# Fitting an antibody to a Runella DUF2642 protein

The surface this antibody covers is built mostly from beta strands, with acidic and basic side chains scattered among exposed hydrophobic ones. It belongs to a DUF2642 domain-containing protein from Runella and also takes in a short loop and the end of the sequence shown.

Target sequence: MGKRLIRVFQAQLSARTSELLNREINVVLKSDQTFFGRCLKIENQLLFLEDQRMHLHTLAFTQIDTVVYDQSATF

The binder is an Fv, a pair of heavy and light variable domains that reach the target through their CDR loops.

Starting design: VH: QVQLQQSGPRLVRPSQTLSLTCAISGDSVSNTERAWNWIRQSPSRGLEWLGYTLYRSRWYNDYAVSVKSRITVNPDTSRNQFTLQLNSVTPEDTALYYCARKSFGTDGEYWGQGTLVTVSS VL: QSALTQPASVSGSPGQSITISCTGTSSDIGRYNAVSWYQQHPDKAPKVLLYYIDLRASGVSSRFSGSKSGNTASLTISGLQAEDQADYHCSSESDDEFRVFGGGTKLTVL

Computed backbone of the complex, before any changes:
Amino acid sequence: MGKRLIRVFQAQLSARTSELLNREINVVLKSDQTFFGRCLKIENQLLFLEDQRMHLHTLAFTQIDTVVYDQSATF
Amino acid sequence: QVQLQQSGPRLVRPSQTLSLTCAISGDSVSNTERAWNWIRQSPSRGLEWLGYTLYRSRWYNDYAVSVKSRITVNPDTSRNQFTLQLNSVTPEDTALYYCARKSFGTDGEYWGQGTLVTVSS
Amino acid sequence: QSALTQPASVSGSPGQSITISCTGTSSDIGRYNAVSWYQQHPDKAPKVLLYYIDLRASGVSSRFSGSKSGNTASLTISGLQAEDQADYHCSSESDDEFRVFGGGTKLTVL
């Protein structure tokens, strides 16, 4: 099944925070490390990500290359 | 609305197994947006997280270091409940035991009413 | 010992602000932004007030706010009211456990 993947590059993060909040996202770091989880908040150039075991990761915008998520209908 | 109803024995002898059940209504134990936790509270140690079970493509469990060798938390989808099993109890396991639903994201936590369990001869 | 340290008690008068501290280590509060605060009235289960340092749970008054500096998290209650008299607990993720709790703080409103 095809997915509607949306990419948010590092430079766009500050302007596009509202679409990321409370959404499950993939965060690809400049190091190529990848995290998957729910974006809980974005504050002071930090992205707060809750992974699938409920562990919290705090990721600095400066470490992030790209955020990717699957766009689905919401109401 | 979700409700958590706890049940189980109130008195357990040392060296036996403590078993408690948390029955869920208004939600599902297999809801992928939830983790199902056990926490206990005693006057001497305060609140202690014991462990959880959650479903995300498969079942995951995690447990507190202090009890990891003695504890199991199991989901039961057919009865829509989850259980705590704590082996080889001592009087130091005497506490008020809570089950709690912690939600992913910002949807918060819901706690059961608590069950006081006494471990003594 | 990985328990978080809270003062045993604090007190304040109606209308004042009070702060409750929660001190851990670099292996818990210092590393993770996963501090939660709970209010517990007598004979009741704890109720979450704040999570992830400063995010208020639904229905929680803006009089409750949170912060963190280094290994210490703080809960501030402004405009203190009689119903704020309760026990307050903090928790954090740690390197070894999903959640560790503080010893609790009894708040008395005089």
């Amino acid at each position: 099944m095809g997915k509607r993947l949306i990419r948010v590059f590092q430079a766009q993060l500050s302007a596009r925070t509202s679409e990321l909040l409370n959404r499950e996202i993939n965060v690809v770091l400049k190091s190529d490390q990848t995290f998957f989880g729910r974006c809980l908040k974005i504050e002071n150039q930090l992205l707060f990500l809750e992974d699938q075991r409920m562990h919290l990761h705090t990721l600095a915008f400066t470490q992030i290359d790209t955020v990717v998520y699957d766009q689905s209908a919401t109401f | 609305q979700v409700q958590l109803q706890q049940s189980g024995p109130r008195l357990v002898r040392p060296s036996q197994t403590l078993s408690l059940t948390c029955a869920i209504s208004g939600d599902s134990v297999s809801n992928t947006e939830r983790a199902w936790n056990w926490i206990r509270q005693s006057p001497s140690r305060g609140l202690e997280w014991l462990g959880y079970t959650l479903y995300r493509s498969r079942w995951y469990n995690d447990y507190a270091v202090s009890v990891k060798s003695r504890i199991t938390v199991n989901p039961d989808t057919s009865r829509n409940q989850f259980t705590l099993q704590l082996n080889s109890v001592t009087p130091e396991d005497t506490a008020l035991y809570y089950c709690a639903r912690k939600s992913f994201g910002t949807d918060g936590e819901y706690w059961g009413q608590g069950t006081l369990v006494t471990v003594s001869s | 010992q990985s328990a978080l340290t809270q003062p045993a008690s604090v007190s304040g008068s109606p209308g004042q602000s009070i702060t409750i501290s929660c001190t851990g280590t670099s292996s818990d509060i210092g590393r993770y932004n996963a501090v939660s605060w709970y209010q517990q009235h007598p004979d009741k289960a704890p109720k979450v007030l704040l999570y992830y340092i400063d995010l208020r749970a639904s229905g929680v008054s803006s009089r409750f706010s949170g912060s963190k500096s280094g290994n210490t998290a703080s809960l501030t209650i402004s405009g203190l009211q009689a119903e704020d008299q309760a026990d307050y607990h903090c928790s954090s993720e740690s390197d070894d456990e999903f959640r560790v709790f503080g010893g609790g703080t009894k708040l008395t409103v005089l």

Numbering is sequential along each chain. Every structure and binding effect here is a computational prediction, with nothing measured experimentally. Each variant is built on, and compared with, the best design so far, called the reference.

## 1. Heavy Y52Q

What's the binding outcome of heavy Y52Q?

Prediction: A large reduction.

Heavy Tyr52, in CDR-H2, hydrogen bonds to the backbone of target Arg53. Glutamine can form hydrogen bonds too, but may lack the reach and rigidity needed here. The variant cannot be placed reliably on the target, and the starting design remains the reference.

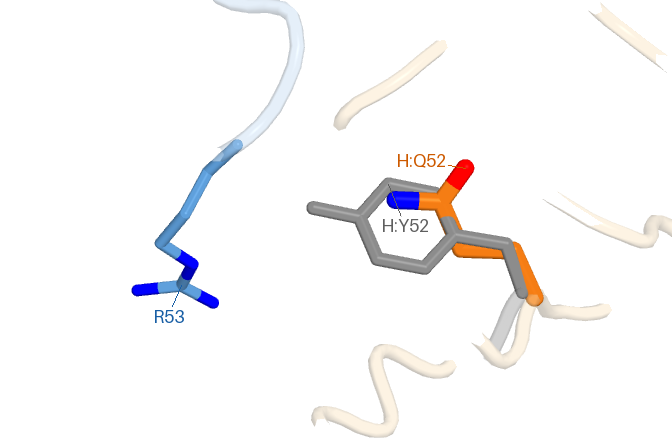
Heavy Y52Q beside target Arg53, with the old side chain gray, the new one orange and the target blue. In every panel, a dashed line is a polar contact in that particular model; the text goes by what most predictions agree on, which may be fewer bonds.

## 2. Heavy S103F

Should the heavy S103F variant bind worse than the reference?

Prediction: Yes, far worse.

Heavy Ser103, in CDR-H3, only grazes target Met54. With phenylalanine there, no dependable binding arrangement emerges. A large, rigid ring may crowd the loop or change its shape, so serine stays.

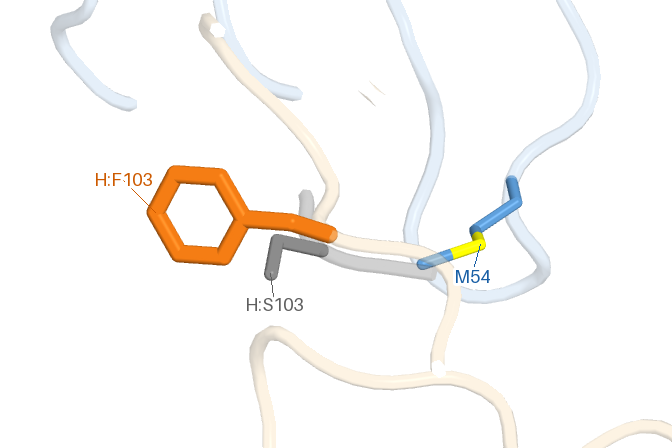
Heavy S103F laid onto the reference pose, near target Met54.

## 3. Heavy E33K + F104Y and light E97D + F98L

What's the verdict on heavy E33K + F104Y with light E97D + F98L?

Prediction: Favourable, with improved binding.

Heavy Glu33, in CDR-H1, pairs with target Arg38 but lies near the like-charged Glu24. Lysine removes both interactions and hydrogen bonds to the backbone of target Phe75.

In CDR-H3, heavy Phe104 rests against target Glu50, Gln52 and Met54. Tyrosine covers a broader patch of the target (Glu24, Gly37, Arg38, Asp51, Gln52, Met54 and Phe75) and hydrogen bonds to Glu24 and the Arg38 backbone.

In CDR-L3, light Leu98 keeps the contact with target Met54 and adds His55, while light position 97 has no lasting contact either way. Elsewhere, heavy Lys102 gains a salt bridge to target Glu50, and heavy Arg56 loses one to target Glu24. No single mutation can take the credit, and all four carry forward.

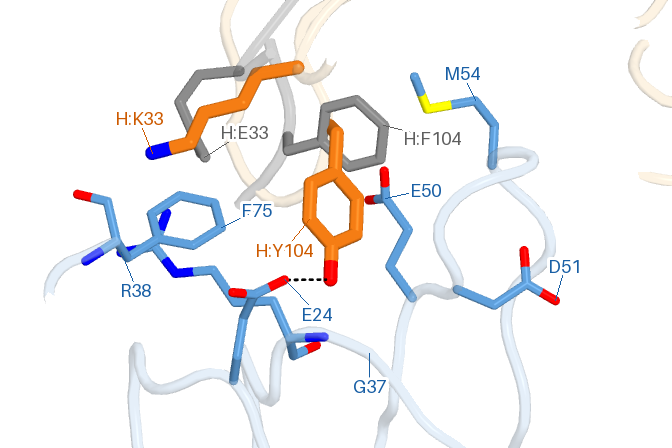
Heavy F104Y + E33K with target Glu24, Gly37, Arg38, Glu50, Asp51, Met54 and Phe75.

## 4. Heavy Y104F + light L98F

What happens to binding with heavy Y104F + light L98F?

Prediction: A large reduction.

Both positions return to phenylalanine, and the modelled complex becomes uncertain. Heavy Tyr104 gives up the hydroxyl that bonds to target Glu24, while a ring replaces light Leu98 beside target Met54 and His55. At least one reversal is costly in this setting, and neither is kept.

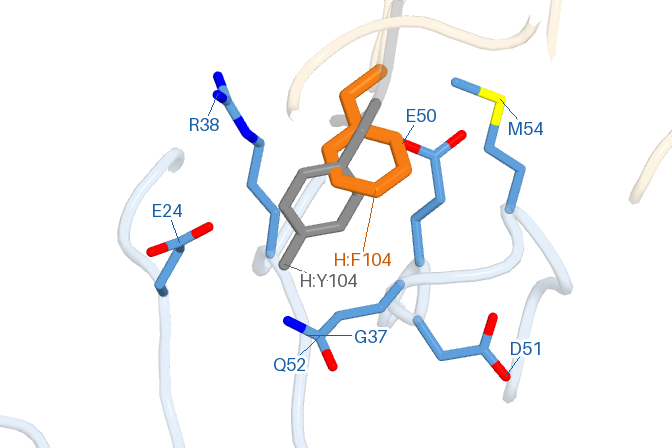
Heavy Y104F with target Glu24, Gly37, Arg38, Glu50, Asp51, Gln52 and Met54.

## 5. Heavy S103I

Should we expect heavy S103I to weaken binding?

Prediction: No, it should bind better.

Heavy Ser103 brushes target Glu50 and Met54, whereas isoleucine makes no persistent target contact. Meanwhile, heavy Lys33 comes to rest against target Phe75. The benefit looks indirect, perhaps because a compact, branched side chain steadies CDR-H3 where a phenylalanine ring does not fit. Isoleucine joins the reference.

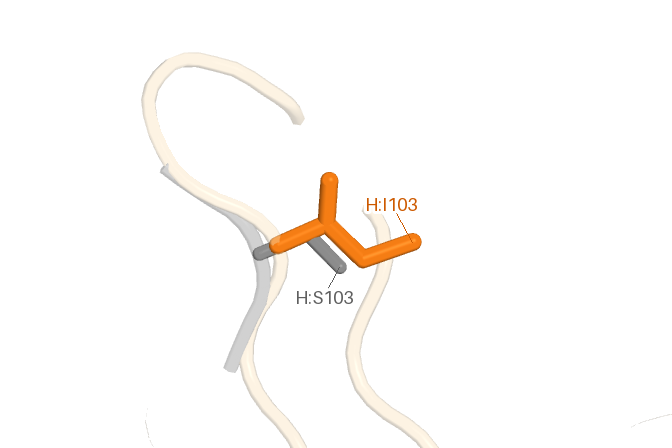
Heavy S103I, with no target residue close enough to draw.

## 6. Heavy Y104L

What's the verdict on heavy Y104L?

Prediction: Unfavourable, with much weaker binding.

Heavy Tyr104 bonds to target Glu24 and spreads across the patch around Gly37, Gln52 and Met54. Leucine has neither the flat ring nor the polar tip, which may be why the variant finds no convincing fit. Tyrosine stays.

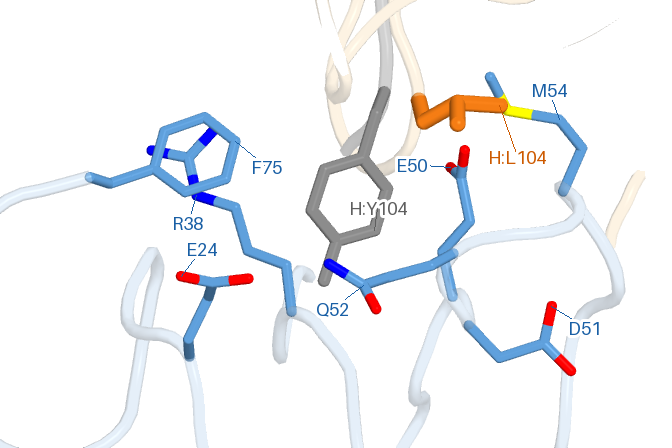
Heavy Y104L laid onto the reference pose, among target Glu24, Arg38, Glu50, Asp51, Gln52, Met54 and Phe75.

## 7. Heavy D107E + light L98F

What's the binding outcome of heavy D107E + light L98F?

Prediction: A reduction.

Neither acid at heavy position 107, in CDR-H3, engages the target consistently. Light Phe98 keeps leucine's contact with target Met54 but loses His55, and heavy Tyr104 no longer leans on target Arg38. This suggests leucine fits better, although the heavy mutation could contribute. The reference is unchanged.

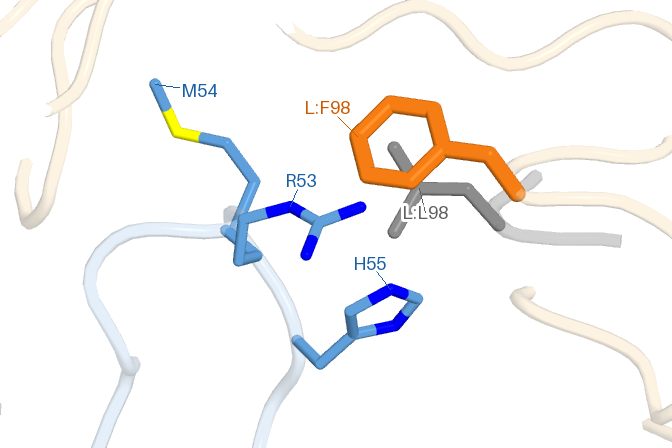
Light L98F beside target Arg53, Met54 and His55.

## 8. Heavy K33D + T106V

Should heavy K33D + T106V bind worse than the reference?

Prediction: Yes, far worse.

In the reference, heavy Lys33 forms a salt bridge with target Glu24 and touches Phe75. Heavy Thr106, in CDR-H3, skims target Arg38, Leu40, Glu50 and Phe75. Aspartate could repel target Glu24, but the variant has no trustworthy pose and valine may share the blame. Both are dropped.

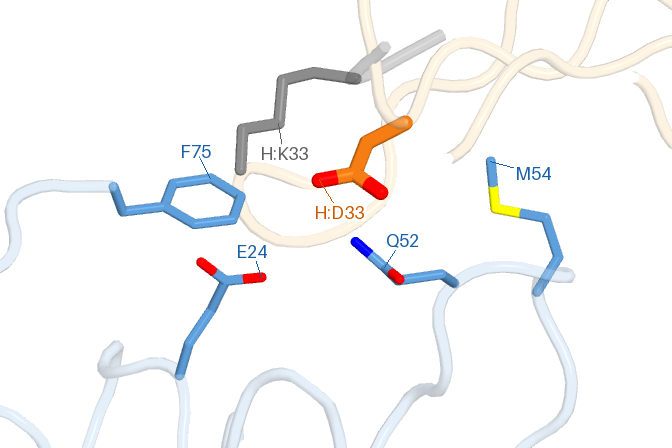
Heavy K33D laid onto the reference pose, near target Glu24, Gln52, Met54 and Phe75.

## 9. Heavy G108S

What's the verdict on heavy G108S?

Prediction: Favourable, as binding improves.

Neither residue at this CDR-H3 position stays in touch with the target. Light Tyr52 gains a contact with target Lys41, which hardly explains the result. Serine may restrict a loop that glycine leaves flexible, and it carries forward.

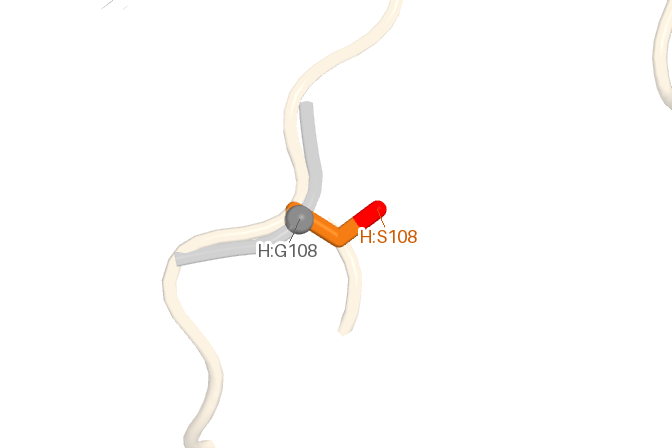
Heavy G108S, with no target residue within drawing distance.

## 10. Light E93D

What does light E93D do to binding?

Prediction: It causes a large reduction.

Light Glu93, in CDR-L3, lies against target His55 and hydrogen bonds to both that residue and the Leu56 backbone. Aspartate keeps the charge but is a carbon shorter, and only just reaches target Met54, His55 and Leu56. It may leave a charge at the interface without good partners. Glutamate stays.

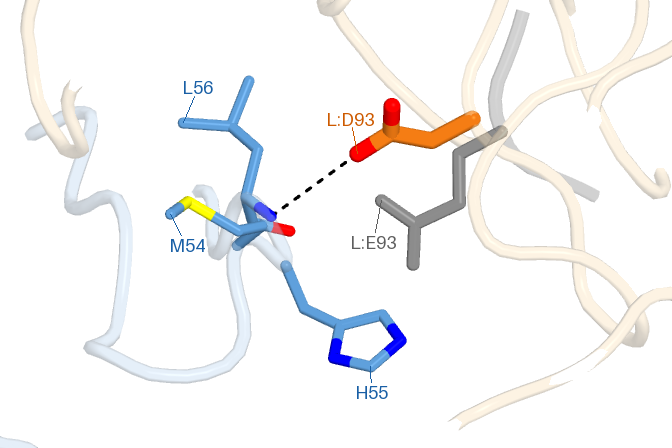
Light E93D beside target Met54, His55 and Leu56.

## 11. Heavy T106M and light Y52M + L55W + L98W

Should heavy T106M with light Y52M + L55W + L98W bind worse than the reference?

Prediction: Yes, much worse.

In CDR-L2, light Met52 keeps tyrosine's contacts with target Leu40, Lys41 and Leu56 and adds Phe48, but loses the hydrogen bond to Glu50. Light Trp55 meets target Lys41, as leucine does. Light Trp98 adds a hydrogen bond to the target Met54 backbone, while heavy position 106 remains marginal.

These contacts do not explain so large a loss, though the bulky tryptophans may strain the fit. None of the mutations is kept.

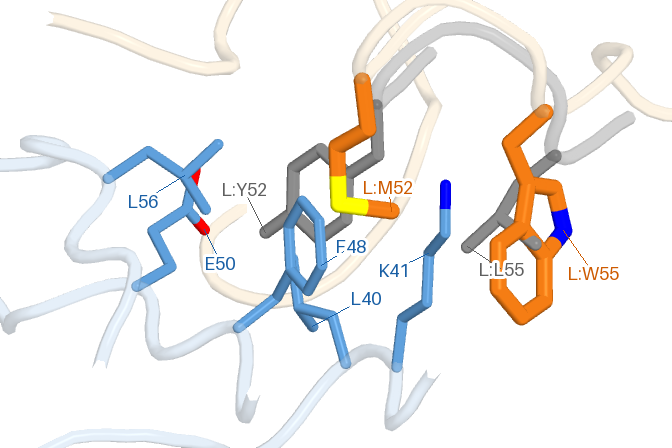
Light Y52M + L55W with target Leu40, Lys41, Phe48, Glu50 and Leu56.

## 12. Light Y32K + Y52V

What's the verdict on light Y32K + Y52V?

Prediction: Favourable, with stronger binding.

Light position 32, in CDR-L1, has no stable target contact before or after. Light Val52 still nestles against target Leu40 and Lys41 and keeps its backbone hydrogen bond to Lys41, trading Glu50 and Leu56 for Phe48. Heavy Tyr104 also lets go of target Arg38.

A compact hydrophobic residue may suit this patch, but an indirect effect of the new lysine is possible too. Both enter the reference.

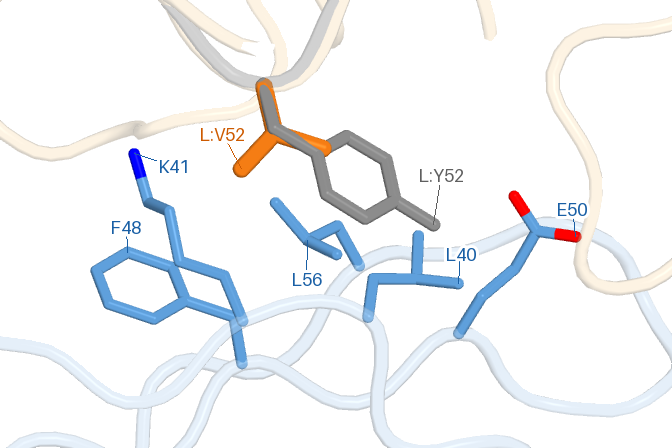
Light Y52V with target Leu40, Lys41, Phe48, Glu50 and Leu56.

## 13. Heavy R56A + Y104F

What's the binding outcome of heavy R56A + Y104F?

Prediction: No meaningful shift.

In CDR-H2, heavy Ala56 still touches target Gln52 but lacks arginine's bond to its backbone. Heavy Phe104 loses the hydrogen bond to target Glu24 and the Phe75 contact, yet covers the rest of tyrosine's patch and adds Arg38. The hydroxyl appears dispensable in this combination, so variant 4 cannot be read as a general need for it. The reference stands.

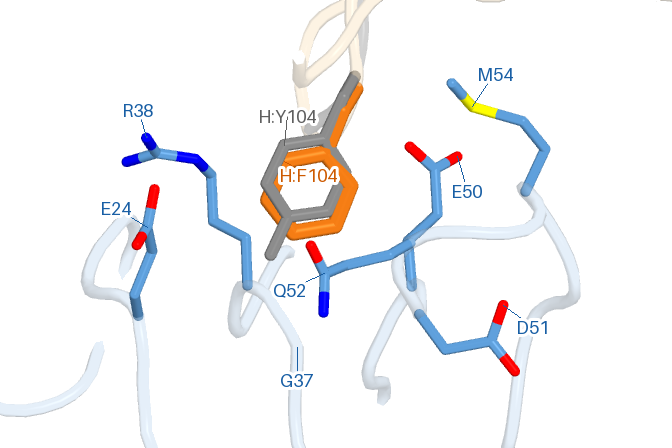
Heavy Y104F among target Glu24, Gly37, Arg38, Glu50, Asp51, Gln52 and Met54.

## 14. Heavy Y60Q

Should the heavy Y60Q variant bind worse?

Prediction: No, about the same as the reference.

Heavy Tyr60, in CDR-H2, lies alongside target Arg53. Glutamine keeps that contact and adds a hydrogen bond, and the backbone of heavy Asn61 bonds to the same arginine. These polar gains may simply offset the lost ring. Tyrosine is retained.

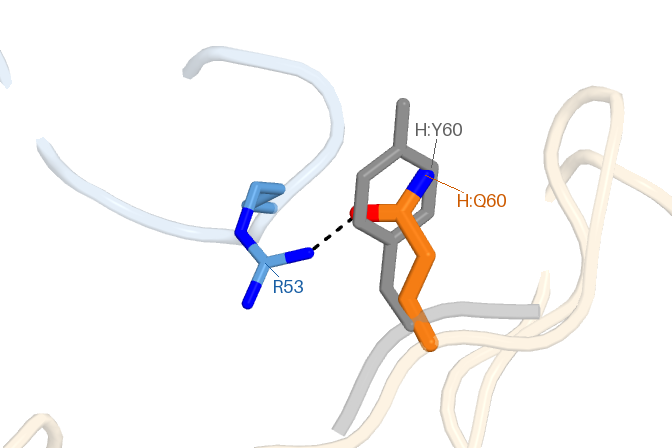
Heavy Y60Q beside target Arg53.

## 15. Heavy A35V + light E93N

What's the verdict on heavy A35V + light E93N?

Prediction: Neutral, with binding essentially unchanged.

Heavy Val35, in CDR-H1, touches target Met54 as alanine does. Light Asn93 loses glutamate's bonds to target His55 and Leu56. Elsewhere, heavy Tyr52 and Lys102 lose their polar links to the target, while heavy Ile103 and Thr106 settle against target Phe75 and light Tyr51 reaches target Leu40.

Those gains may compensate, or a neutral amide may tolerate missing partners better than aspartate does. Neither mutation carries forward.

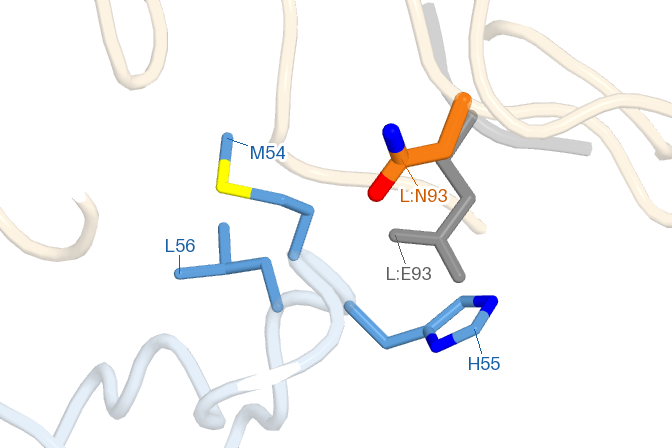
Light E93N beside target Met54, His55 and Leu56.

## 16. Heavy K33H + R56V

How does binding respond to heavy K33H + R56V?

Prediction: No meaningful shift.

Heavy His33 gives up lysine's salt bridge to target Glu24, making only glancing contact. Heavy Val56 touches target Gln52 without arginine's hydrogen bond. Heavy Tyr104 regains its hold on target Arg38, which may balance the losses. The reference stays.

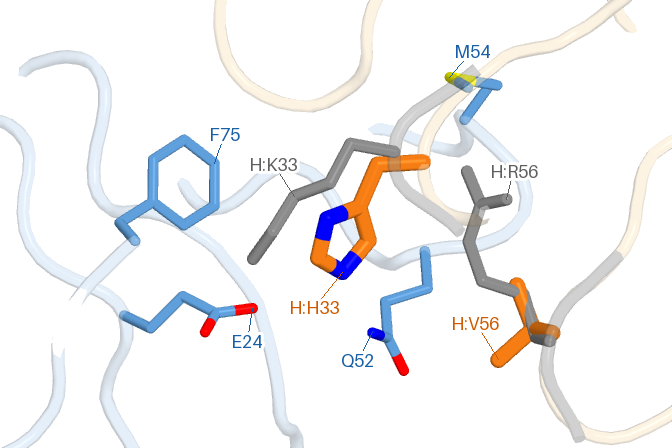
Heavy K33H + R56V with target Glu24, Gln52, Met54 and Phe75.

## The best design

Variant 12 is the overall best, predicted to bind far better than the start. It carries heavy E33K + S103I + F104Y + G108S and light Y32K + Y52V + E97D + F98L.

Final design: VH: QVQLQQSGPRLVRPSQTLSLTCAISGDSVSNTKRAWNWIRQSPSRGLEWLGYTLYRSRWYNDYAVSVKSRITVNPDTSRNQFTLQLNSVTPEDTALYYCARKIYGTDSEYWGQGTLVTVSS VL: QSALTQPASVSGSPGQSITISCTGTSSDIGRKNAVSWYQQHPDKAPKVLLYVIDLRASGVSSRFSGSKSGNTASLTISGLQAEDQADYHCSSESDDDLRVFGGGTKLTVL

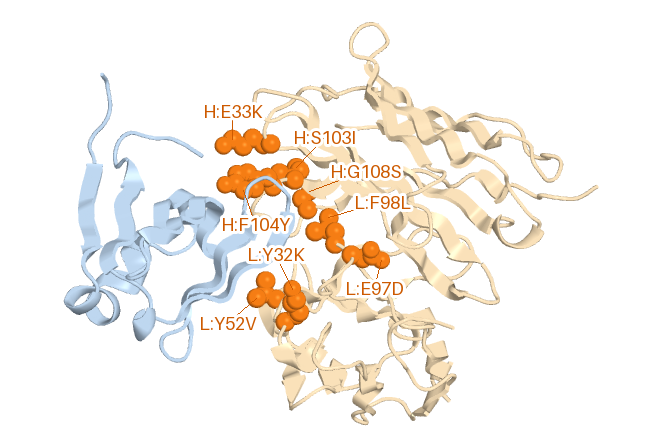
The final complex, with the target pale blue, the binder pale orange and side chains that differ from the start as orange spheres.

## What this target wants

On the heavy chain, the predictions favour an aromatic ring at position 104, covering target Glu24, Gly37, Asp51, Gln52 and Met54. Tyrosine serves well, and phenylalanine can in some combinations. Around it, heavy Tyr52 bonds to the target Arg53 backbone, while heavy Lys33 and Lys102 pair with target Glu24 and Glu50, though neither salt bridge appears indispensable. Heavy Ile103 and Ser108 each improve predicted binding without lasting target contact, perhaps by shaping CDR-H3.

On the light chain, the favoured design puts modest hydrophobic residues at positions 52 and 55, against target Leu40 and Lys41, and at 98, against target Met54 and His55. Light Glu93 supplies the reach to hydrogen bond with target His55 and Leu56.

The predictions argue against glutamine at heavy 52, phenylalanine at heavy 103, leucine at heavy 104 and aspartate at light 93. An acid at heavy 33 and large aromatics at light 55 or 98 also look worth avoiding, although that evidence comes only from combined mutations.